The starting design is an 80-residue helical minibinder directed at the small ribosomal subunit protein bS6 from the Bacteroidota/Chlorobiota group. Its first helix lies across the target's β-sheet, its second meets the end of a strand and the adjoining loop, and its third makes a peripheral contact.

Target sequence: MRIRTYESVVVLNAALEDDQIESILKRIEEIITSNGGEILDIDKWGRKRLAYPIQKAKSGYYAIFRFKAPTELIKELERNYRLDENIIRFLTILLDKFALEAIAKKKESAENENSGDSETNNESKE

Starting binder sequence: SQRERDDALMRLEVLFEKELRKMGLESEFSPEDVDRIATEALEIVLERNGKESARLTQREREEAEDLFPELIEEFLRERQ

Folding the sequences together gives this model.
């Protein structure tokens, strides 16, 4: 079993009431934690107008989950997404070591403490 | 495939929106503007890397992100 860090963008039908949205987000969190995952962050962007309709919806509620989980959890999570008619779009991405380092640097520094130079970045898969 | 392209675009749109929010510029860009700029960034990266249709690697996503400041500046200049 391998624990990886993921980012999952979930777009909900914006016509839902706030309580319904919170209930769905809580359920997603519970699916993750009940299946061996750990929530690191939930970024609620709120309701946004869509550039084009998705499933006849003209707006969506965007929430971004960042979490650690076993790889097999992702299939179950996305299966749950597909079964929920209120989730109109989703995308889950594996965060590799480089992406995590970039996120950590941005969170810890309000000023740019890092020179940002001299770091060698090579694409590699593990 | 079209699905892989749609996923790549969604990821770039989210990354671009994150950048806009950090810069305090989210109100300057409509959803259509975000979609257009993310599409442009994707096309540039695909062209630079031999027009592979599919999933971007982490490095290729970084290449797209590196384009965002320039594309933002061009957009703001042209809007006026």
């Amino acid at each position: 079993m391998r624990i990886r860090t993921y980012e999952s963008v979930v777009v909900l039908n914006a016509a839902l009431e706030d309580d319904q949205i919170e209930s769905i987000l809580k359920r997603i969190e519970e699916i993750i934690t009940s299946n061996g995952g750990e929530i690191l962050d939930i970024d609620k962007w709120g309701r946004k107008r869509l550039a084009y309709p998705i499933q006849k919806a003209k707006s969506g509620y965007y929430a971004i989950f960042r979490f650690k989980a076993p790889t097999e959890l992702i299939k179950e999570l996305e299966r749950n997404y597909r079964l929920d008619e209120n989730i109109i779009r989703f995308l889950t991405i594996l965060l590799d070591k480089f992406a995590l380092e970039a996120i950590a640097k941005k969170k810890e520094s309000a000023e740019n403490e890092n020179s940002g130079d001299s770091e060698t970045n090579n694409e590699s898969k593990e | 495939s079209q699905r892989e392209r749609d996923d790549a675009l969604m990821r770039l749109e989210v990354l671009f929106e994150k950048e806009l929010r950090k810069m305090g510029l989210e109100s300057e860009f409509s959803p259509e503007d975000v979609d257009r700029i993310a599409t442009e960034a994707l096309e540039i990266v695909l062209e630079r890397n031999g027009k592979e249709s599919a999933r971007l690697t982490q490095r290729e996503r970084e290449e797209a992100e590196d384009l965002f400041p320039e594309l933002i500046e061009e957009f703001l200049r042209e809007r006026q």

Along the first helix, binder Met10 and Val14 rest on target Val9, while binder Val14, Glu17, Lys18 and Arg21 gather around target Trp45. All structures and binding outcomes described here are computed predictions, not measurements. Each variant is made from and compared with the baseline, the best design up to that point.

## Positions 31 and 35

This variant has glutamine in place of Pro31 and histidine in place of Asp35, both in the second helix. The proline rests on target Arg49 and Ala51, and the aspartate grazes Ala51 and Tyr52. Predicted binding is reduced. Gln31 meets target Arg49 and Leu50, and His35 sits against Ala51 and Tyr52, but the binder shifts and its Glu32 loses a salt bridge to Arg49. Either mutation could be responsible.

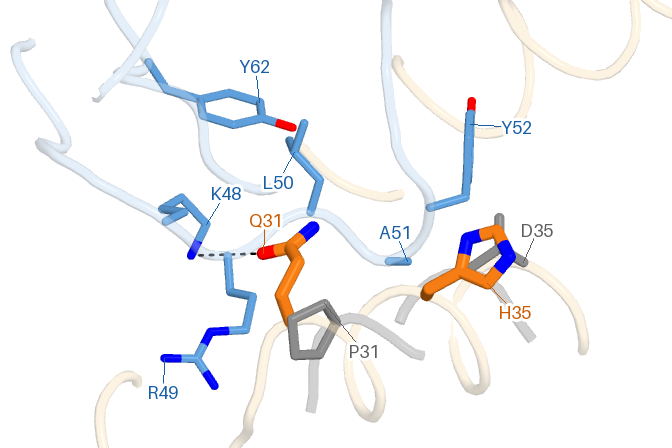
Glutamine in place of Pro31 and histidine in place of Asp35, with old side chains gray, new ones orange and target residues, including Arg49, Ala51 and Tyr52, blue. Here and below, any dashes link polar atoms that lie close in one sampled model; a bond that most other predictions lack is treated as absent in the text.

## Aspartate at 17

Aspartate in place of Glu17 shortens a side chain that lies on target Trp45 and pairs with target Lys48. Predicted affinity falls. Asp17 keeps the tryptophan contact but loses the salt bridge, and binder Lys18 now approaches the like-charged target Arg66. Shorter reach and this repulsion may both contribute.

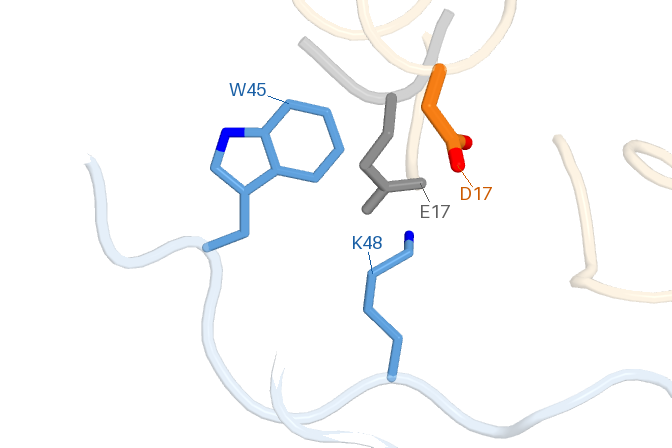
Aspartate in place of Glu17, beside target Trp45 and Lys48.

## Positions 6 and 21

Threonine in place of Asp6 is combined with lysine in place of Arg21. Asp6 has a backbone hydrogen bond with target Arg89, and Arg21 leans on target Trp45. The variant is expected to be a weaker binder. No reliable complex emerges; threonine's poor fit to helices and the loss of arginine's flat group beside the tryptophan are both possible causes.

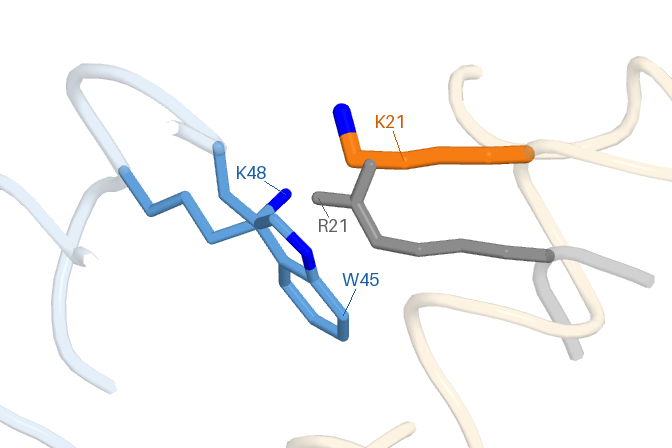
Lysine in place of Arg21, beside target Trp45 and Lys48.

## Glutamine at 17

Glutamine in place of Glu17 removes the charge facing target Lys48 but preserves the length that lies along target Trp45. Predicted binding is essentially unchanged, and the baseline stands. Gln17 still touches the tryptophan, while binder Glu26 takes up Lys48. Set against aspartate, this suggests that length matters more here than negative charge.

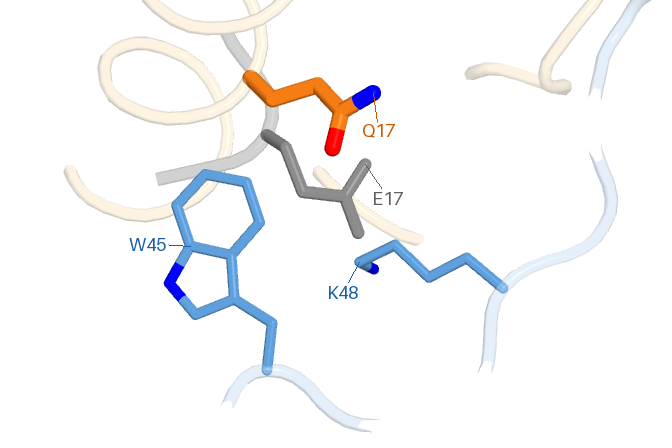
Glutamine in place of Glu17, beside target Trp45 and Lys48.

## Valine at 7

Valine in place of Asp7 puts a hydrophobic group where the first helix touches target Leu91. Computed binding goes down. The binder cannot be placed with confidence, so contacts offer no explanation, although a β-branched residue may strain the helix.

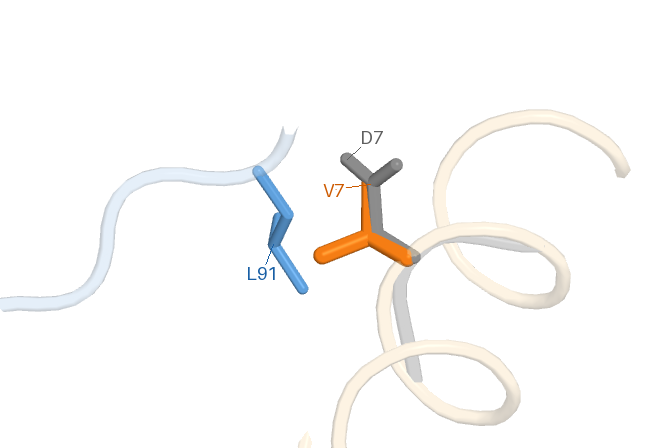
Valine in place of Asp7, overlaid on the baseline pose near target Leu91.

## Glutamine at 62

Glutamine in place of Glu62 neutralizes a third-helix residue that only brushes target Phe98. Predicted affinity stays about level, and the mutation is not retained. Gln62 has an equally marginal contact with target Ala102, suggesting that the position contributes little.

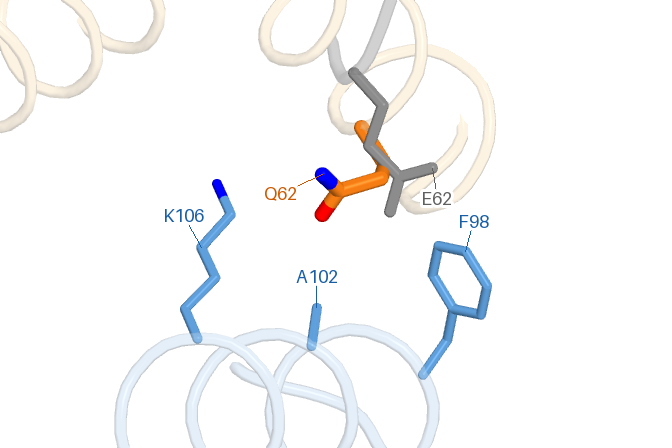
Glutamine in place of Glu62, near target Phe98, Ala102 and Lys106.

## Tyrosine at 7

Tyrosine in place of Asp7 brings a large ring to the contact with target Leu91. Predicted binding is greatly reduced. No dependable binding mode is found; the ring may be too bulky, and, as with valine, a nonpolar neighbor does not guarantee that added hydrophobicity helps.

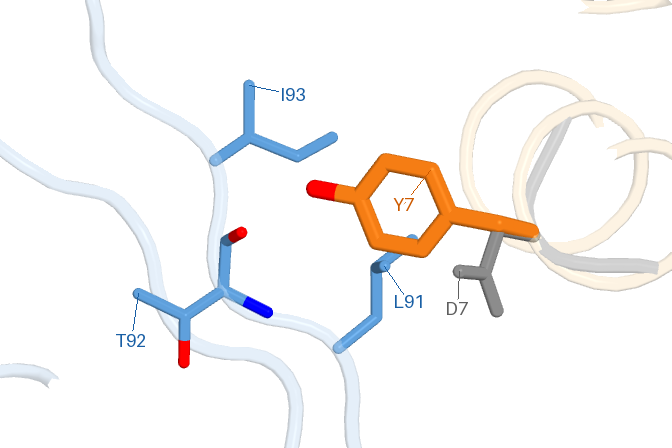
Tyrosine in place of Asp7, overlaid on the baseline pose near target Leu91, Thr92 and Ile93.

## Glutamate at 7

Glutamate in place of Asp7 keeps the charge beside target Leu91 and adds a methylene group. The mutation is computed to be unfavorable. Binder Glu7 still touches the leucine, but the binder shifts. The site appears to prefer aspartate's compact shape, since charge alone does not suffice.

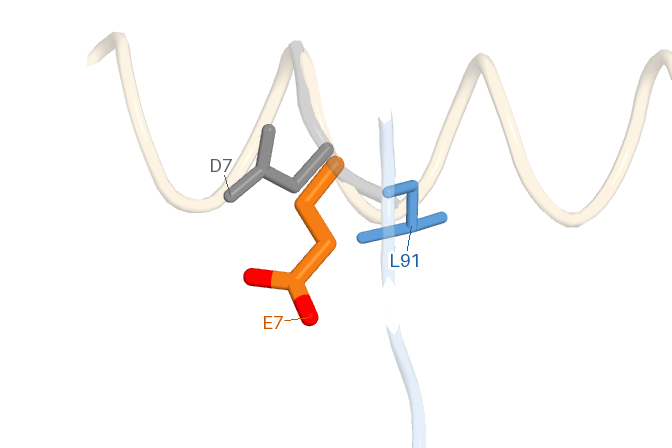
Glutamate in place of Asp7, beside target Leu91.

## Lysine at 13

Lysine in place of Glu13 reverses a first-helix charge that lightly contacts target Arg89. Predicted affinity falls sharply. The complex is too uncertain to inspect, but repulsion between lysine and arginine is a plausible cause, as charges interact even without close packing.

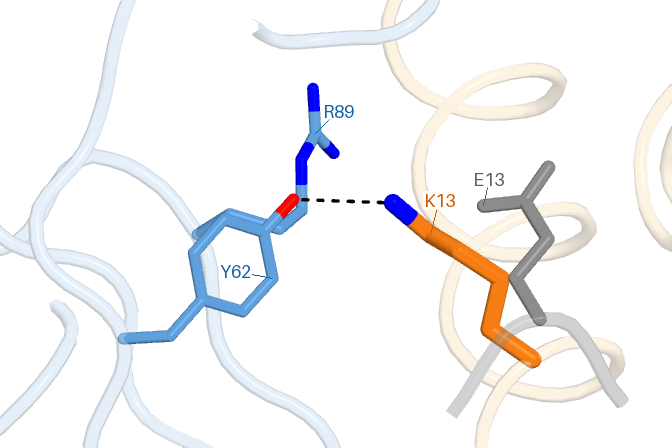
Lysine in place of Glu13, near target Tyr62 and Arg89.

## Phenylalanine at 10

Phenylalanine in place of Met10 alters the residue seated on target Val9, Arg89, Phe90 and Leu91. Predicted binding is improved, and this variant becomes the baseline. Phe10 contacts target Val9, Arg89 and Leu91 and also reaches Val11. A broad, rigid ring probably covers this largely nonpolar patch of sheet better than flexible methionine.

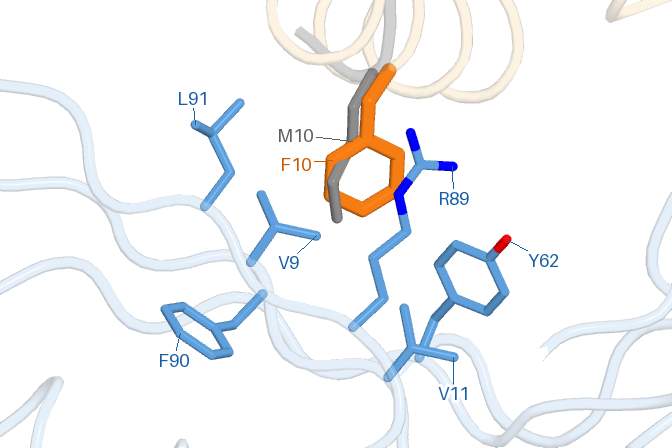
Phenylalanine in place of Met10, among target Val9, Val11, Arg89 and Leu91.

## Aspartate at 32

Aspartate in place of Glu32 shortens the second-helix residue that pairs with target Arg49 and rests on Ala51. Computed binding goes down. Asp32 loses the salt bridge and scarcely reaches the alanine. Binder Asp7 now pairs with target Arg89 and binder Asp35 meets Ala51, but these gains apparently do not make up for glutamate's reach.

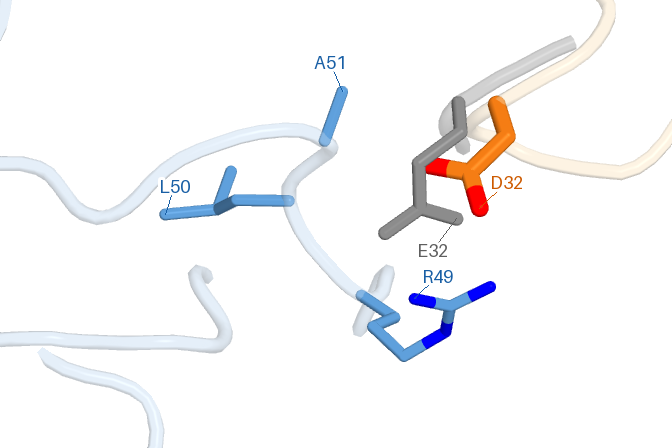
Aspartate in place of Glu32, near target Arg49, Leu50 and Ala51.

## Positions 17 and 22

This variant carries arginine in place of Glu17 and isoleucine in place of Lys22. In the baseline, Glu17 lies against target Trp45 and Lys48, and Lys22 sits near the like-charged target Lys106. Predicted affinity rises, and both mutations are carried forward.

Arg17 keeps both contacts despite sharing the charge of Lys48, while Ile22 has no persistent partner. Elsewhere, binder Asp7 and Arg21 form salt bridges with target Arg89 and Asp43, respectively, and binder Glu13 hydrogen-bonds to target Tyr62. Relief of the repulsion at Lys106 may help the helix settle, but the two mutations' contributions cannot be separated.

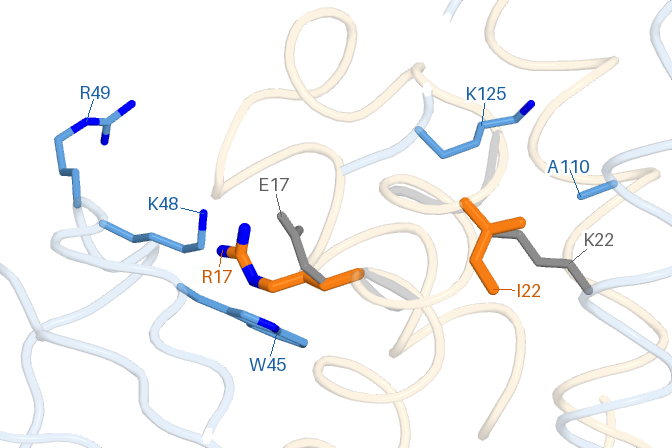
Arginine in place of Glu17 and isoleucine in place of Lys22, with the old binder overlaid on the new pose near target Trp45, Lys48 and Ala110.

## Methionine at 10

Methionine in place of Phe10 restores the starting residue where the ring now covers target Val9, Val11, Arg89, Phe90 and Leu91. The variant is expected to be a much weaker binder. It has no reliable placement, which supports a role for the ring, although the contacts do not explain why methionine costs more in this background.

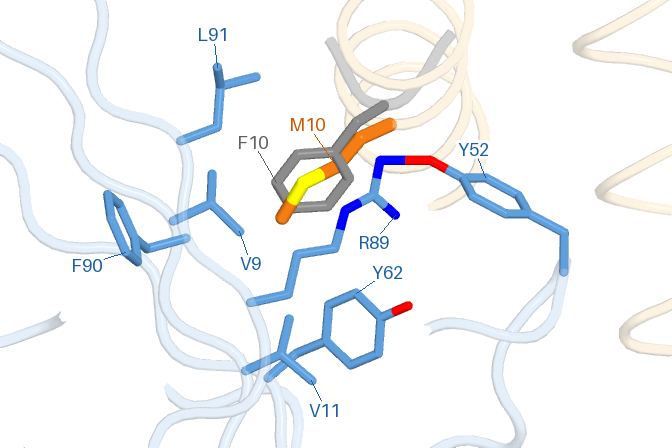
Methionine in place of Phe10, near target Val9, Val11, Arg89 and Leu91.

## Glutamine at 10

Glutamine in place of Phe10 offers a polar amide to the same patch around target Val9, Val11 and Leu91. Computed binding drops steeply. No convincing complex forms, plausibly because glutamine gives up the ring's packing and finds few hydrogen-bond partners on this surface.

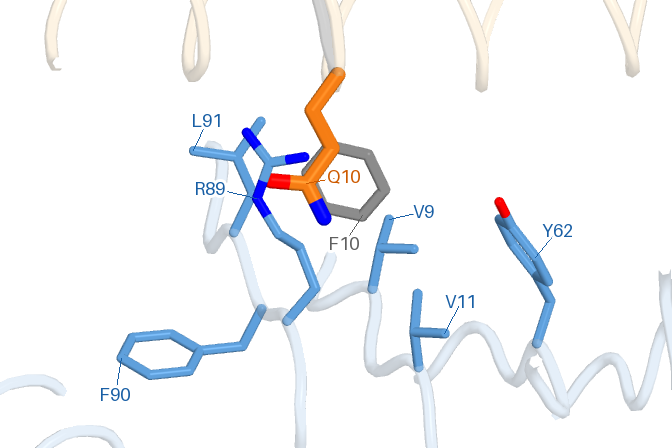
Glutamine in place of Phe10, overlaid on the baseline pose near target Val9, Val11 and Leu91.

## Positions 10 and 26

Glutamine in place of Phe10 is now paired with tryptophan in place of Glu26. The phenylalanine covers the patch around target Val9, and the glutamate, in a binder loop, pairs with target Lys48. The combination is computed to be strongly unfavorable. Its placement is uncertain, and because Gln10 alone causes a large loss, the result shows only that tryptophan does not rescue it.

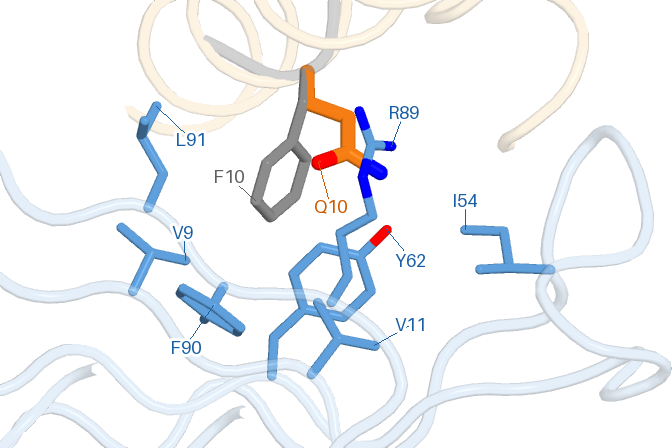
Glutamine in place of Phe10 in the double variant, overlaid on the baseline pose near target Val9, Val11, Tyr62 and Leu91.

## Leucine at 23

Leucine in place of Met23 changes a first-helix residue with no lasting target contact. Predicted binding is about the same, so methionine stays. Leu23 also remains unengaged, which probably explains the indifference.

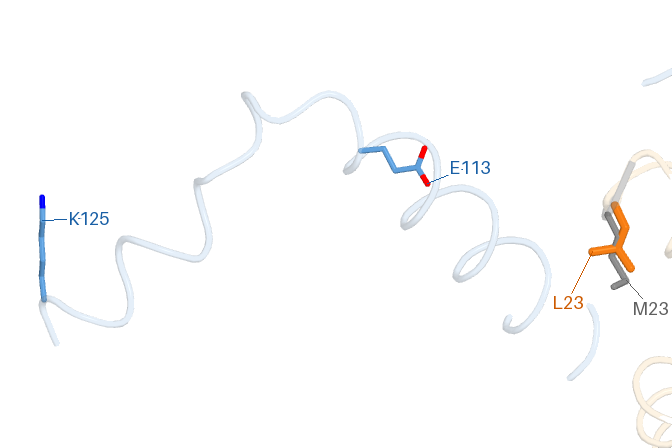
Leucine in place of Met23, with target Glu113 and Lys125.

## Aspartate at 23

Aspartate in place of Met23 introduces a charge at the same unengaged position. Predicted affinity holds roughly steady, and the baseline is kept. Asp23 finds no regular partner, and the salt bridge from binder Asp7 to target Arg89 disappears, suggesting that this pairing is dispensable.

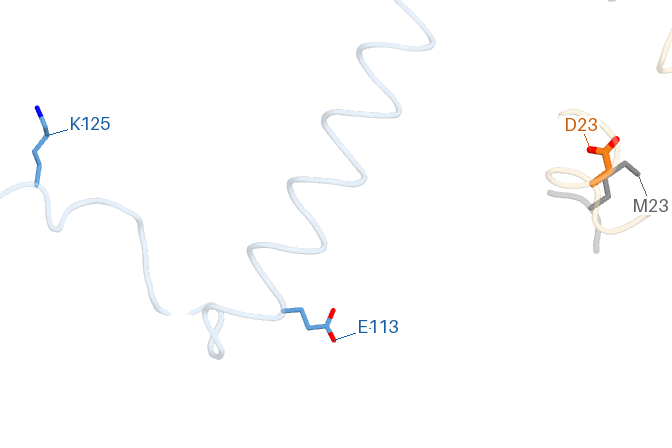
Aspartate in place of Met23, with target Glu113 and Lys125.

## Tyrosine at 11

Tyrosine in place of Arg11 changes the neighbor of binder Phe10, which lies on target Leu91 and Ile93. Predicted binding is greatly improved, and the variant becomes the baseline.

Tyr11 keeps both contacts, extends to target Val9 and Glu7, and hydrogen-bonds to that glutamate. Its chemistry seems well matched, with a ring for the nonpolar strand residues and a hydroxyl for the acid beside them. Binder Phe10 exchanges target Phe90 for Tyr62, binder Glu13 loses its hydrogen bond to Tyr62, and binder Glu32 gains contact with target Ala51.

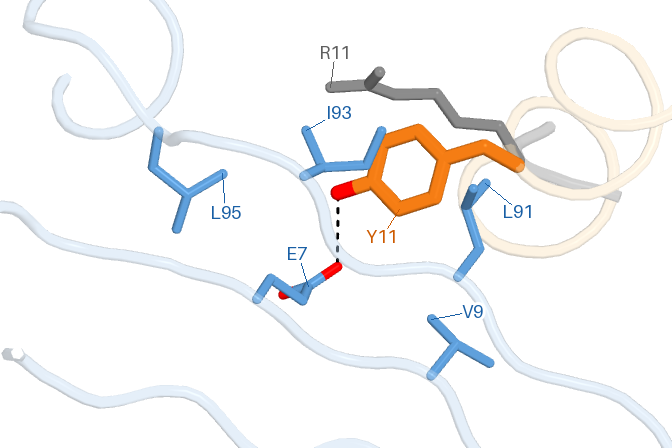
Tyrosine in place of Arg11, among target Glu7, Val9, Leu91 and Ile93.

## Positions 26 and 65

Glutamine in place of Glu26 and tyrosine in place of Glu65 remove acids from the loop and third helix that pair with target Lys48 and Lys106, respectively. Predicted affinity falls markedly. Gln26 has no stable contact, and Tyr65 lies against Lys106 without balancing its charge. Binder Phe10 also leaves target Tyr62, although binder Glu13 regains it and binder Glu62 meets target Phe98. The lost salt bridges are the likely cause, but neither mutation is isolated.

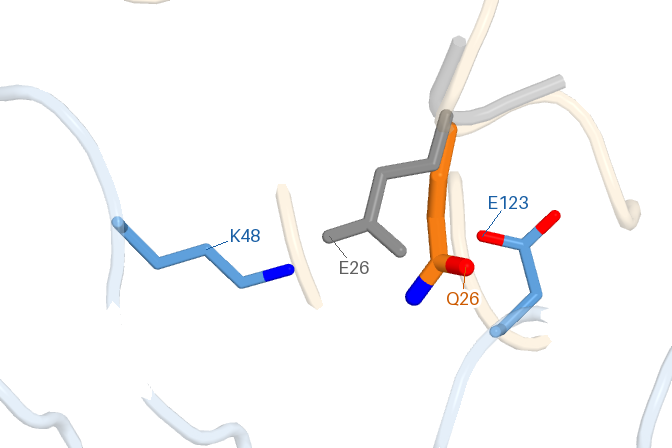
Glutamine in place of Glu26, with target Lys48 and Glu123.

## The resulting design and the target's preferences

The best design carries Phe10, Tyr11, Arg17 and Ile22. It is expected to be a much stronger binder than the start, and its interface is predicted with confidence.

Final binder sequence: SQRERDDALFYLEVLFRKELRIMGLESEFSPEDVDRIATEALEIVLERNGKESARLTQREREEAEDLFPELIEEFLRERQ

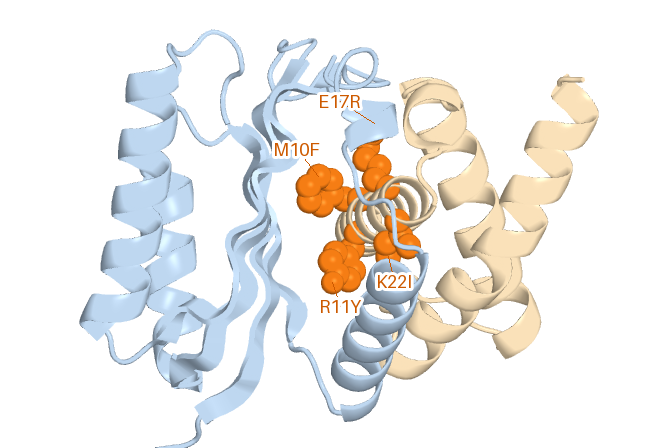
The final complex, with the target pale blue, the binder pale orange and side chains that differ from the start shown as orange spheres.

The predictions favor a first helix that presents adjacent aromatic rings to the sheet: phenylalanine at 10 over target Val9, Val11 and Leu91, and tyrosine at 11 reaching target Ile93 and Glu7. Further along, binder Val14 and long side chains at 17, 18 and 21 surround target Trp45, with Lys18 and Arg21 also pairing with target Glu7 and Asp43. Arginine at 17 and isoleucine at 22 are supported only as a pair.

Around this core, the predictions favor acids facing the target's basic residues: binder Glu13 near Arg89, Glu26 at Lys48, Glu32 at Arg49, and Glu19 and Glu65 at Lys106. Binder positions 23 and 62 tolerate the mutations tried, whereas position 7 does best with aspartate. The predictions argue against giving up the ring at 10, placing lysine at 13, shortening 17 or 32 to aspartate, and removing the acids at 26 and 65 together.